A phenylalanine on a target helix sits in the middle of this binding site, with a largely nonpolar patch on one side and several arginines on the other. The target is a bacterial DUF4911 domain-containing protein, possibly just one domain of it, and the binder is an antibody Fv. All structures and binding effects here are computed predictions, not experimental results.

Target sequence: MKTTTEYYRINRREISFLRFIFEAYDGLAVISTVDAKQGIISVTTAPGCRQETETILKGLKDEIMIEKVDFLSPEGYELNL

Starting design: VH: QVQLVQSGAEVKKPGSSVKVSCKASGGSSGRLLISWVRQAPGQGLEWMGWILISLSAANYAQKFQGRVIITADESSNTAYMELNSLKSEDTAVYYCAKIQHDPDEENPDNYFFTLYIWGQGTMVTVSS VL: DIVLTQTPLSLPVSLGDQASISCRSSQSLVDSYGNPNLHWYLQKPGQSPKLLIYKVSNRDSGVPDRFSGSGSGTDFTLKISRVEAEDLGVYFCSQVNRNGESTFGAGTKLELK

Backbone model:
């Protein structure tokens, strides 16, 4: 079974809250900080749980700016359009 | 500037249920992570659970698991706490409080929580 | 499971006295970043609790400097240098863990002799 990893830009001040929320959904996903200065995080979702993770993120988008990004290189990020 | 306003006092018979409301209003409310805490007469504070209103995601204290239901109505920024199978020991003031998350500016994974804004409390009296 | 033990449970004072309240935790309250996450609240008669001190020693906005907190690890103290009438009430120590779960001490009633 395979985990999935996706990358997001958020306000860096919201990283720990997002971590708190996903940790409350025991076993769903792990939040890792990729670039603290630019507010880039990774979300690694348990096998078969990607839809649940996306639902949580959509529910939070009215409160937290969350933009999916493509991780193309260590120096740059690109919005997922 | 957020204010939490709770529903009024209730008198209940043993075996019944009570549902207390907590409406958030005013200011920049932001995310509404609401904790429920009760205080029996002359006693300390006892945490019951929390809810994030936007997700209707709730977490319960083990002591109350199975007897308490915490729900939310996002359109009205209102949280509800329902306690079932009431006993005289459930006589208490029930508070809602907003959990304040304060992140560290230098370390994005560092933070602390406090119960910063409290509702006025709802007295629930369970008597025969 | 964290238990917070406050002493004394009742603290009679005269106005102008110094007051000292102890809170002991069954486990260290220091997080993985070295921050001690112990807070103090005051509940005045007929009112909701109000935050006084966060993270051991930091006064909340508007809290007079006669209130001070100290301690480390498992042992914490709240001090009031000169008790005023508005300080009477019940003081609680508290912590909130990573799951958003709150624990409270039993409270210390600060009251006039």
């Amino acid at each position: 079974m395979k985990t999935t990893t996706e990358y997001y830009r958020i306000n860096r001040r919201e990283i720990s809250f997002l971590r708190f929320i996903f940790e409350a959904y025991d076993g769903l996903a792990v939040i890792s900080t990729v670039d603290a200065k630019q507010g880039i995080i990774s979300v690694t979702t348990a096998p078969g749980c990607r839809q649940e993770t996306e639902t949580i993120l959509k529910g939070l988008k009215d409160e937290i700016m969350i933009e999916k990004v493509d991780f193309l290189s260590p120096e740059g990020y690109e919005l997922n359009l | 500037q957020v204010q939490l306003v709770q529903s009024g006092a209730e008198v209940k018979k043993p075996g019944s249920s009570v549902k207390v409301s907590c409406k958030a209003s005013g200011g920049s409310s932001g995310r509404l992570l609401i904790s429920w805490v009760r205080q029996a007469p002359g006693q300390g504070l006892e945490w019951m659970g929390w809810i994030l209103i936007s997700l209707s995601a709730a977490n319960y204290a083990q002591k109350f698991q199975g007897r308490v239901i915490i729900t939310a109505d996002e359109s009205s920024n209102t949280a509800y706490m329902e306690l079932n199978s009431l006993k005289s020991e459930d006589t208490a003031v029930y508070y809602c409080a907003k959990i304040q998350h304060d992140p560290d500016e230098e370390n994005p994974d560092n933070y602390f929580f406090t119960l910063y804004i409290w509702g006025q409390g709802t007295m629930v009296t369970v008597s025969s | 499971d964290i238990v917070l033990t406050q002493t004394p449970l009742s603290l009679p004072v005269s106005l102008g006295d110094q007051a000292s309240i102890s809170c002991r935790s069954s486990q260290s309250l220091v997080d993985s970043y070295g921050n001690p996450n112990l807070h103090w609240y005051l509940q005045k008669p007929g009112q909701s609790p109000k935050l006084l001190i966060y993270k051991v020693s930091n006064r909340d906005s508007g809290v007079p400097d006669r209130f001070s907190g100290s301690g480390s690890g498992t042992d914490f103290t709240l001090k009031i240098s000169r008790v005023e009438a508005e300080d009477l009430g019940v003081y609680f120590c508290s912590q909130v863990n990573r799951n958003g779960e709150s624990t409270f001490g039993a409270g210390t009633k600060l009251e006039l002799k």

Numbering runs sequentially along each chain. Binder residues are marked heavy or light, and unmarked residues belong to the target. At the start, heavy Leu33, heavy Trp50 and heavy Phe113 gather around that phenylalanine, Phe20. Each round modifies the baseline, the best design so far.

Round 1 tries heavy H101L in CDR-H3, and predicted binding is reduced. The histidine hydrogen bonds to Ser16 and the backbone of Phe17. Leucine rests against both residues and Phe20, but its side chain cannot hydrogen bond. That loss probably outweighs a new salt bridge between light Arg98 and Glu23.

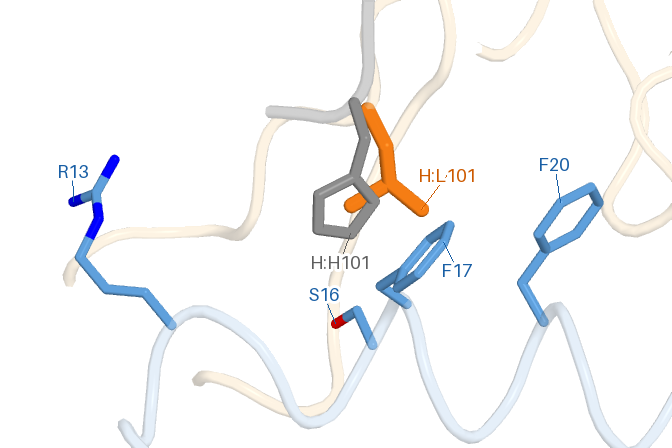
Heavy H101L, with the old side chain gray, the new one orange, and target Arg13, Ser16, Phe17 and Phe20 blue. In every panel, a dashed line is a polar contact in that particular model; some don't hold up in repeat predictions, and the text doesn't count them.

With heavy L33I in CDR-H1, the modelled interface deteriorates in round 2. Isoleucine keeps leucine's contact with Phe20 and adds Phe17, so the contacts do not explain the decline.

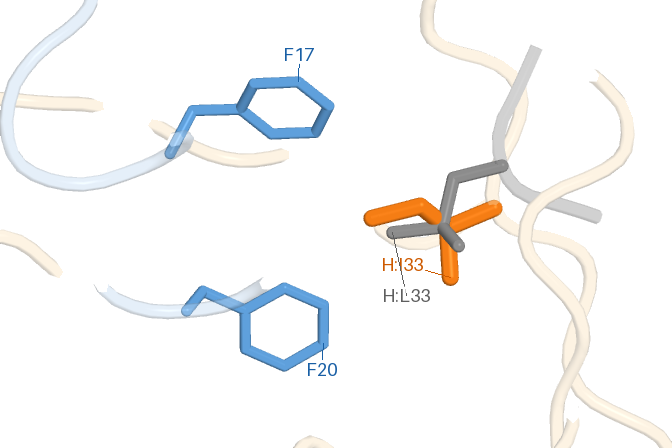
Heavy L33I with target Phe17 and Phe20.

Round 3 pairs heavy S54N with light G100N, and predicted binding is reduced. In CDR-L3, asparagine lies against Phe20 and hydrogen bonds to its backbone, where glycine hardly reached. In CDR-H2, however, the serine's hydrogen bond to Glu63 disappears, which may cost more than the light chain gains.

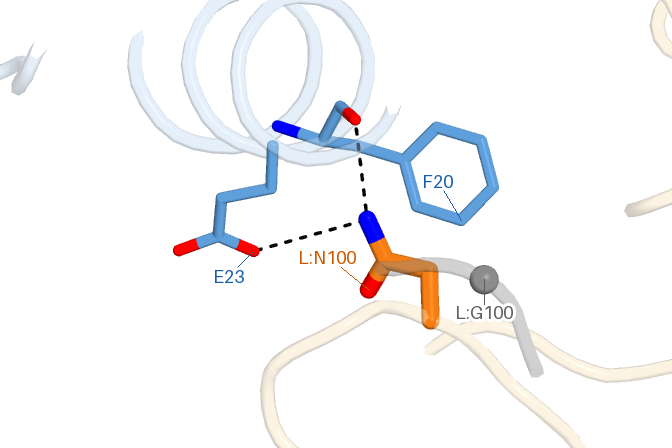
Light G100N near target Phe20 and Glu23, with the old binder overlaid on the new pose.

Heavy P103I and heavy Y111D come together in round 4, and the modelled interface deteriorates. Isoleucine stays against Arg13, while aspartate replaces tyrosine's packing with a hydrogen bond to Ser16. Meanwhile heavy His101 loses its own bond to Ser16, and heavy Pro108 leaves Ile15 and Ala36 for Arg12, suggesting that CDR-H3 is less well seated.

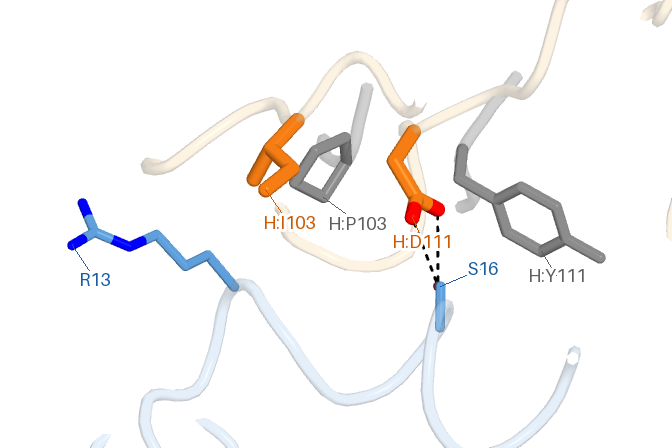
Heavy Y111D and P103I with target Arg13 and Ser16.

In round 5, heavy W50L and heavy P108M reduce predicted binding. The broad CDR-H2 tryptophan covers Phe20 and Ala24, whereas leucine only grazes Phe20. Methionine trades Ile15 and Ala36 for Arg12 and Arg13, and heavy Glu105 loses its backbone hydrogen bond to Arg12. Either swap could be responsible.

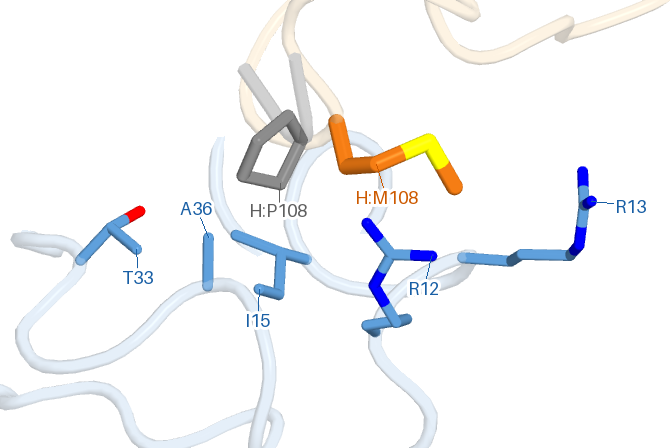
Heavy P108M among target Arg12, Arg13, Ile15, Thr33 and Ala36.

Round 6 combines heavy L52F and light G100R, leaving predicted binding essentially unchanged. Phenylalanine keeps Phe17 and Ile21 and extends to Leu60 and Glu63, while arginine lies along Phe20 and Glu23. Light Tyr33 engages Arg19, but heavy Asp109 loses its hydrogen bond to Thr33. More contact need not mean a better design, and neither swap is kept.

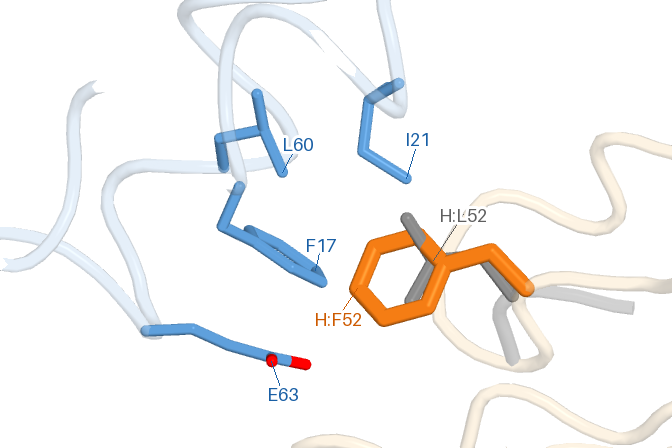
Heavy L52F with target Phe17, Ile21, Leu60 and Glu63.

Heavy L52A and heavy P108L follow in round 7, where the modelled interface deteriorates. The new leucine retains proline's partners and adds Arg12. Alanine, though, gives up Phe17 and scarcely reaches Ile21, and nearby heavy Ser54 loses its bond to Glu63. Poorer filling beneath CDR-H2 is a plausible cause.

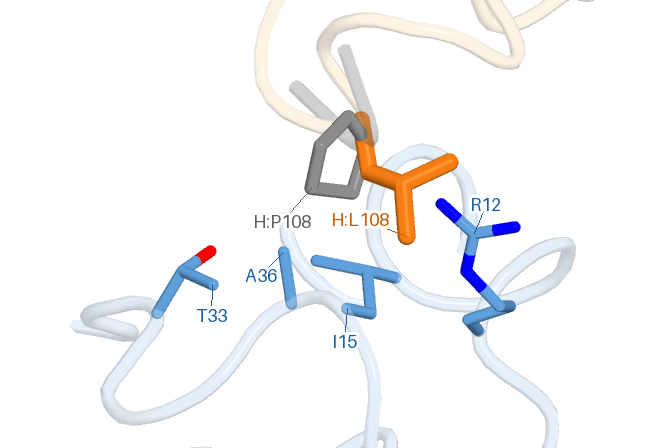
Heavy P108L with target Arg12, Ile15, Thr33 and Ala36.

Round 8 tries heavy A57L in CDR-H2, and predicted binding is improved. Alanine touches only Tyr25, while leucine spans Ala24 and Tyr25. The longer side chain probably buries more nonpolar surface at the end of the helix. This design becomes the baseline.

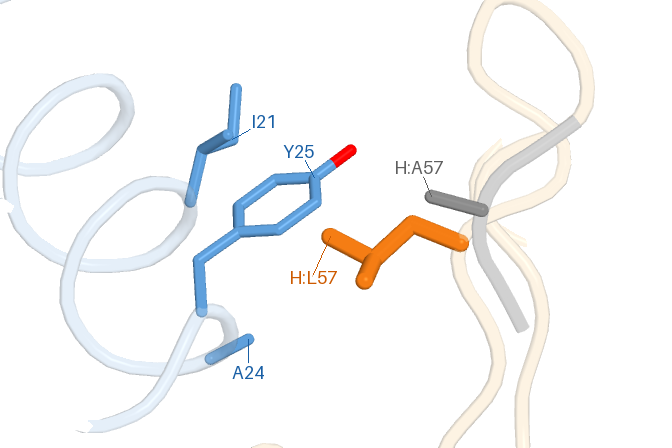
Heavy A57L with target Ile21, Ala24 and Tyr25.

With heavy L33D in round 9, predicted binding is sharply reduced. No reliable pose emerges, so the new contacts cannot be read. The leucine sits against Phe20, and burying a carboxylate beside that ring would presumably be costly.

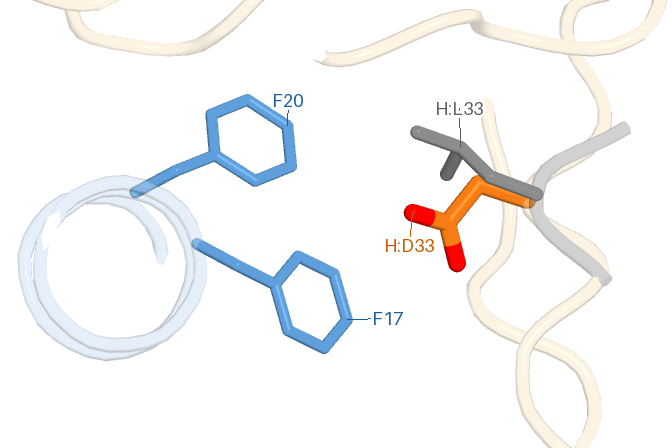
Heavy L33D with target Phe17 and Phe20.

Round 10 joins heavy L55D to light R98L, and the modelled interface deteriorates severely. Heavy Leu55 nestles against Gly59 and Leu60, whereas aspartate brings a negative charge close to Glu63. Light position 98 is marginal to the interface before and after, so repulsion and lost packing in CDR-H2 are the likelier explanation.

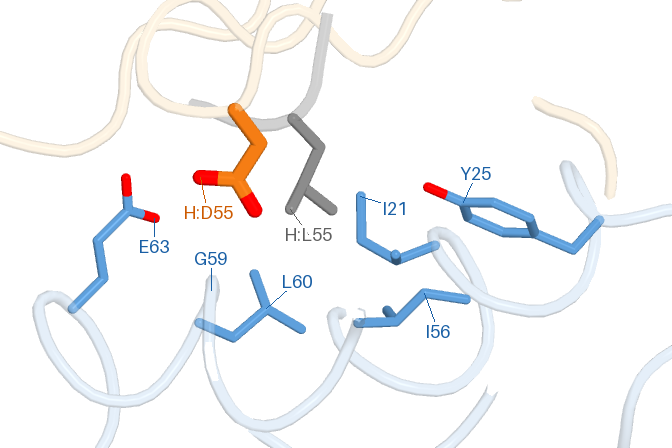
Heavy L55D among target residues including Ile56, Gly59, Leu60 and Glu63.

After heavy P108V and heavy D109E in round 11, predicted binding is about unchanged. Valine meets Arg12 instead of Ile15 and Ala36, and glutamate leans on Thr33 without aspartate's salt bridge to Arg19. This stretch of CDR-H3 seems to tolerate some rearrangement. The baseline stays.

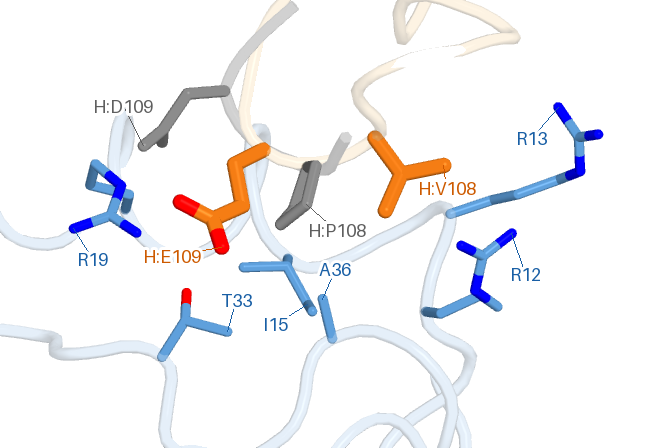
Heavy P108V and D109E with target residues including Arg12, Ile15, Arg19, Thr33 and Ala36.

Round 12 introduces heavy L57F and heavy P103D, and predicted binding is reduced. Phenylalanine keeps Ala24 and Tyr25. Aspartate turns proline's packing against Arg13 into a salt bridge and hydrogen bonds to Ser16. These seemingly attractive contacts leave the result unexplained.

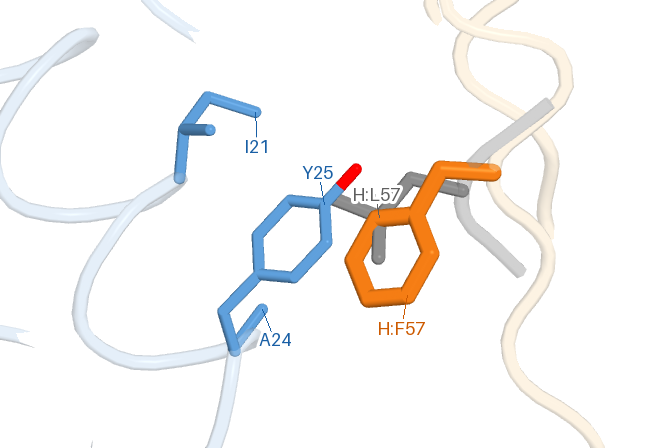
Heavy L57F with target Ile21, Ala24 and Tyr25.

Heavy R31I and heavy E106D leave predicted binding roughly unchanged in round 13. In CDR-H1, isoleucine forfeits the salt bridge to Glu14 but keeps Phe17 and adds Ile64, perhaps an even trade. Either acid at heavy position 106 only brushes Arg12. Neither swap carries forward.

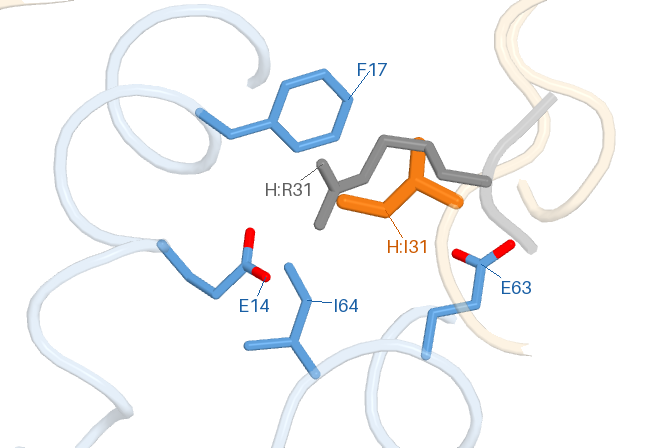
Heavy R31I with target Glu14, Phe17, Glu63 and Ile64.

In round 14, the swaps are heavy R31K and heavy E105D, and the modelled interface improves. Lysine preserves the Glu14 salt bridge and the Phe17 contact. Aspartate keeps the backbone hydrogen bond to Arg12 and forms a salt bridge with Arg13, which glutamate makes in the starting design but lacks in the baseline. Heavy Pro103 and heavy Glu106 gain backbone hydrogen bonds to Arg13 and Arg12, respectively. The shorter acid may draw CDR-H3 closer, although neither swap is tested alone. Both enter the baseline.

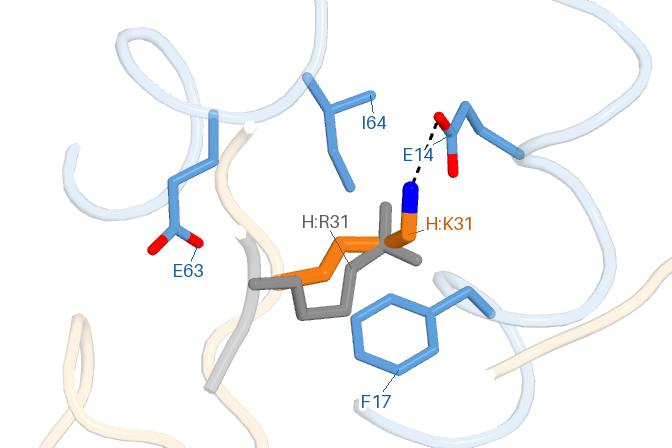
Heavy R31K with target Glu14, Phe17, Glu63 and Ile64.

Round 15 pairs heavy W50V with light N99T, and predicted binding is greatly reduced. Where tryptophan covers Phe20, valine makes no lasting contact. Threonine reaches Glu23 and Ala24, while heavy Leu57 loses Ala24 and heavy Pro108 loses a backbone hydrogen bond to Ser16. Together with round 5, this suggests that the large ring matters, though both rounds include a second swap.

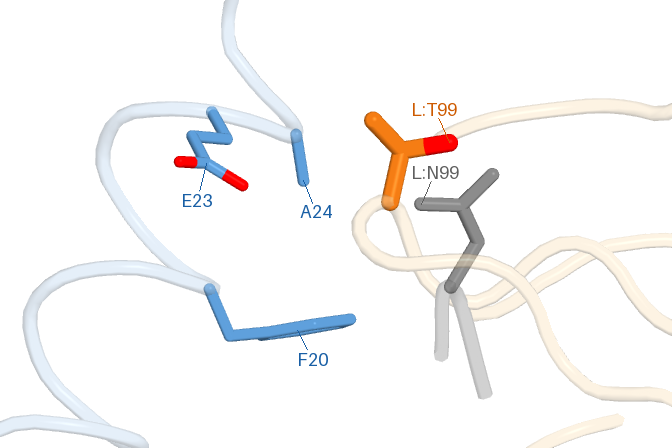
Light N99T with target Phe20, Glu23 and Ala24.

The best design overall comes from round 14 and carries heavy R31K, A57L and E105D. Its predicted binding is greatly improved over the start, and its interface is modelled with moderate confidence.

Final design: VH: QVQLVQSGAEVKKPGSSVKVSCKASGGSSGKLLISWVRQAPGQGLEWMGWILISLSLANYAQKFQGRVIITADESSNTAYMELNSLKSEDTAVYYCAKIQHDPDDENPDNYFFTLYIWGQGTMVTVSS VL: DIVLTQTPLSLPVSLGDQASISCRSSQSLVDSYGNPNLHWYLQKPGQSPKLLIYKVSNRDSGVPDRFSGSGSGTDFTLKISRVEAEDLGVYFCSQVNRNGESTFGAGTKLELK

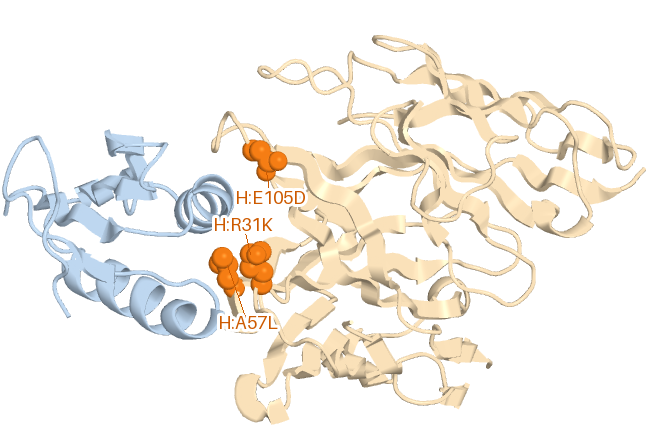
The final complex, with the target pale blue, the binder pale orange, and the side chains from heavy R31K, A57L and E105D as orange spheres.

Against this target, the predictions favor a nonpolar core over Phe17, Phe20 and Ile21, built from heavy Leu33, heavy Trp50, heavy Phe113 and a sizeable hydrophobic residue at heavy position 52. Heavy Leu55 extends that cover to Gly59 and Leu60, and heavy Leu57 to Ala24 and Tyr25. Around it they favor matched polar partners: heavy His101 for Ser16, heavy Ser54 for Glu63, and the combination of heavy Lys31 for Glu14 with heavy Asp105 for Arg13, supported by CDR-H3 backbone hydrogen bonds. The salt bridges to Glu14 and Arg19 appear replaceable.

The predictions argue against acids at heavy positions 33 and 55, smaller side chains at heavy positions 50 and 52, and trading the hydrogen bonds of heavy His101 for packing. They also suggest keeping heavy Pro103, although its replacements appear only alongside other swaps.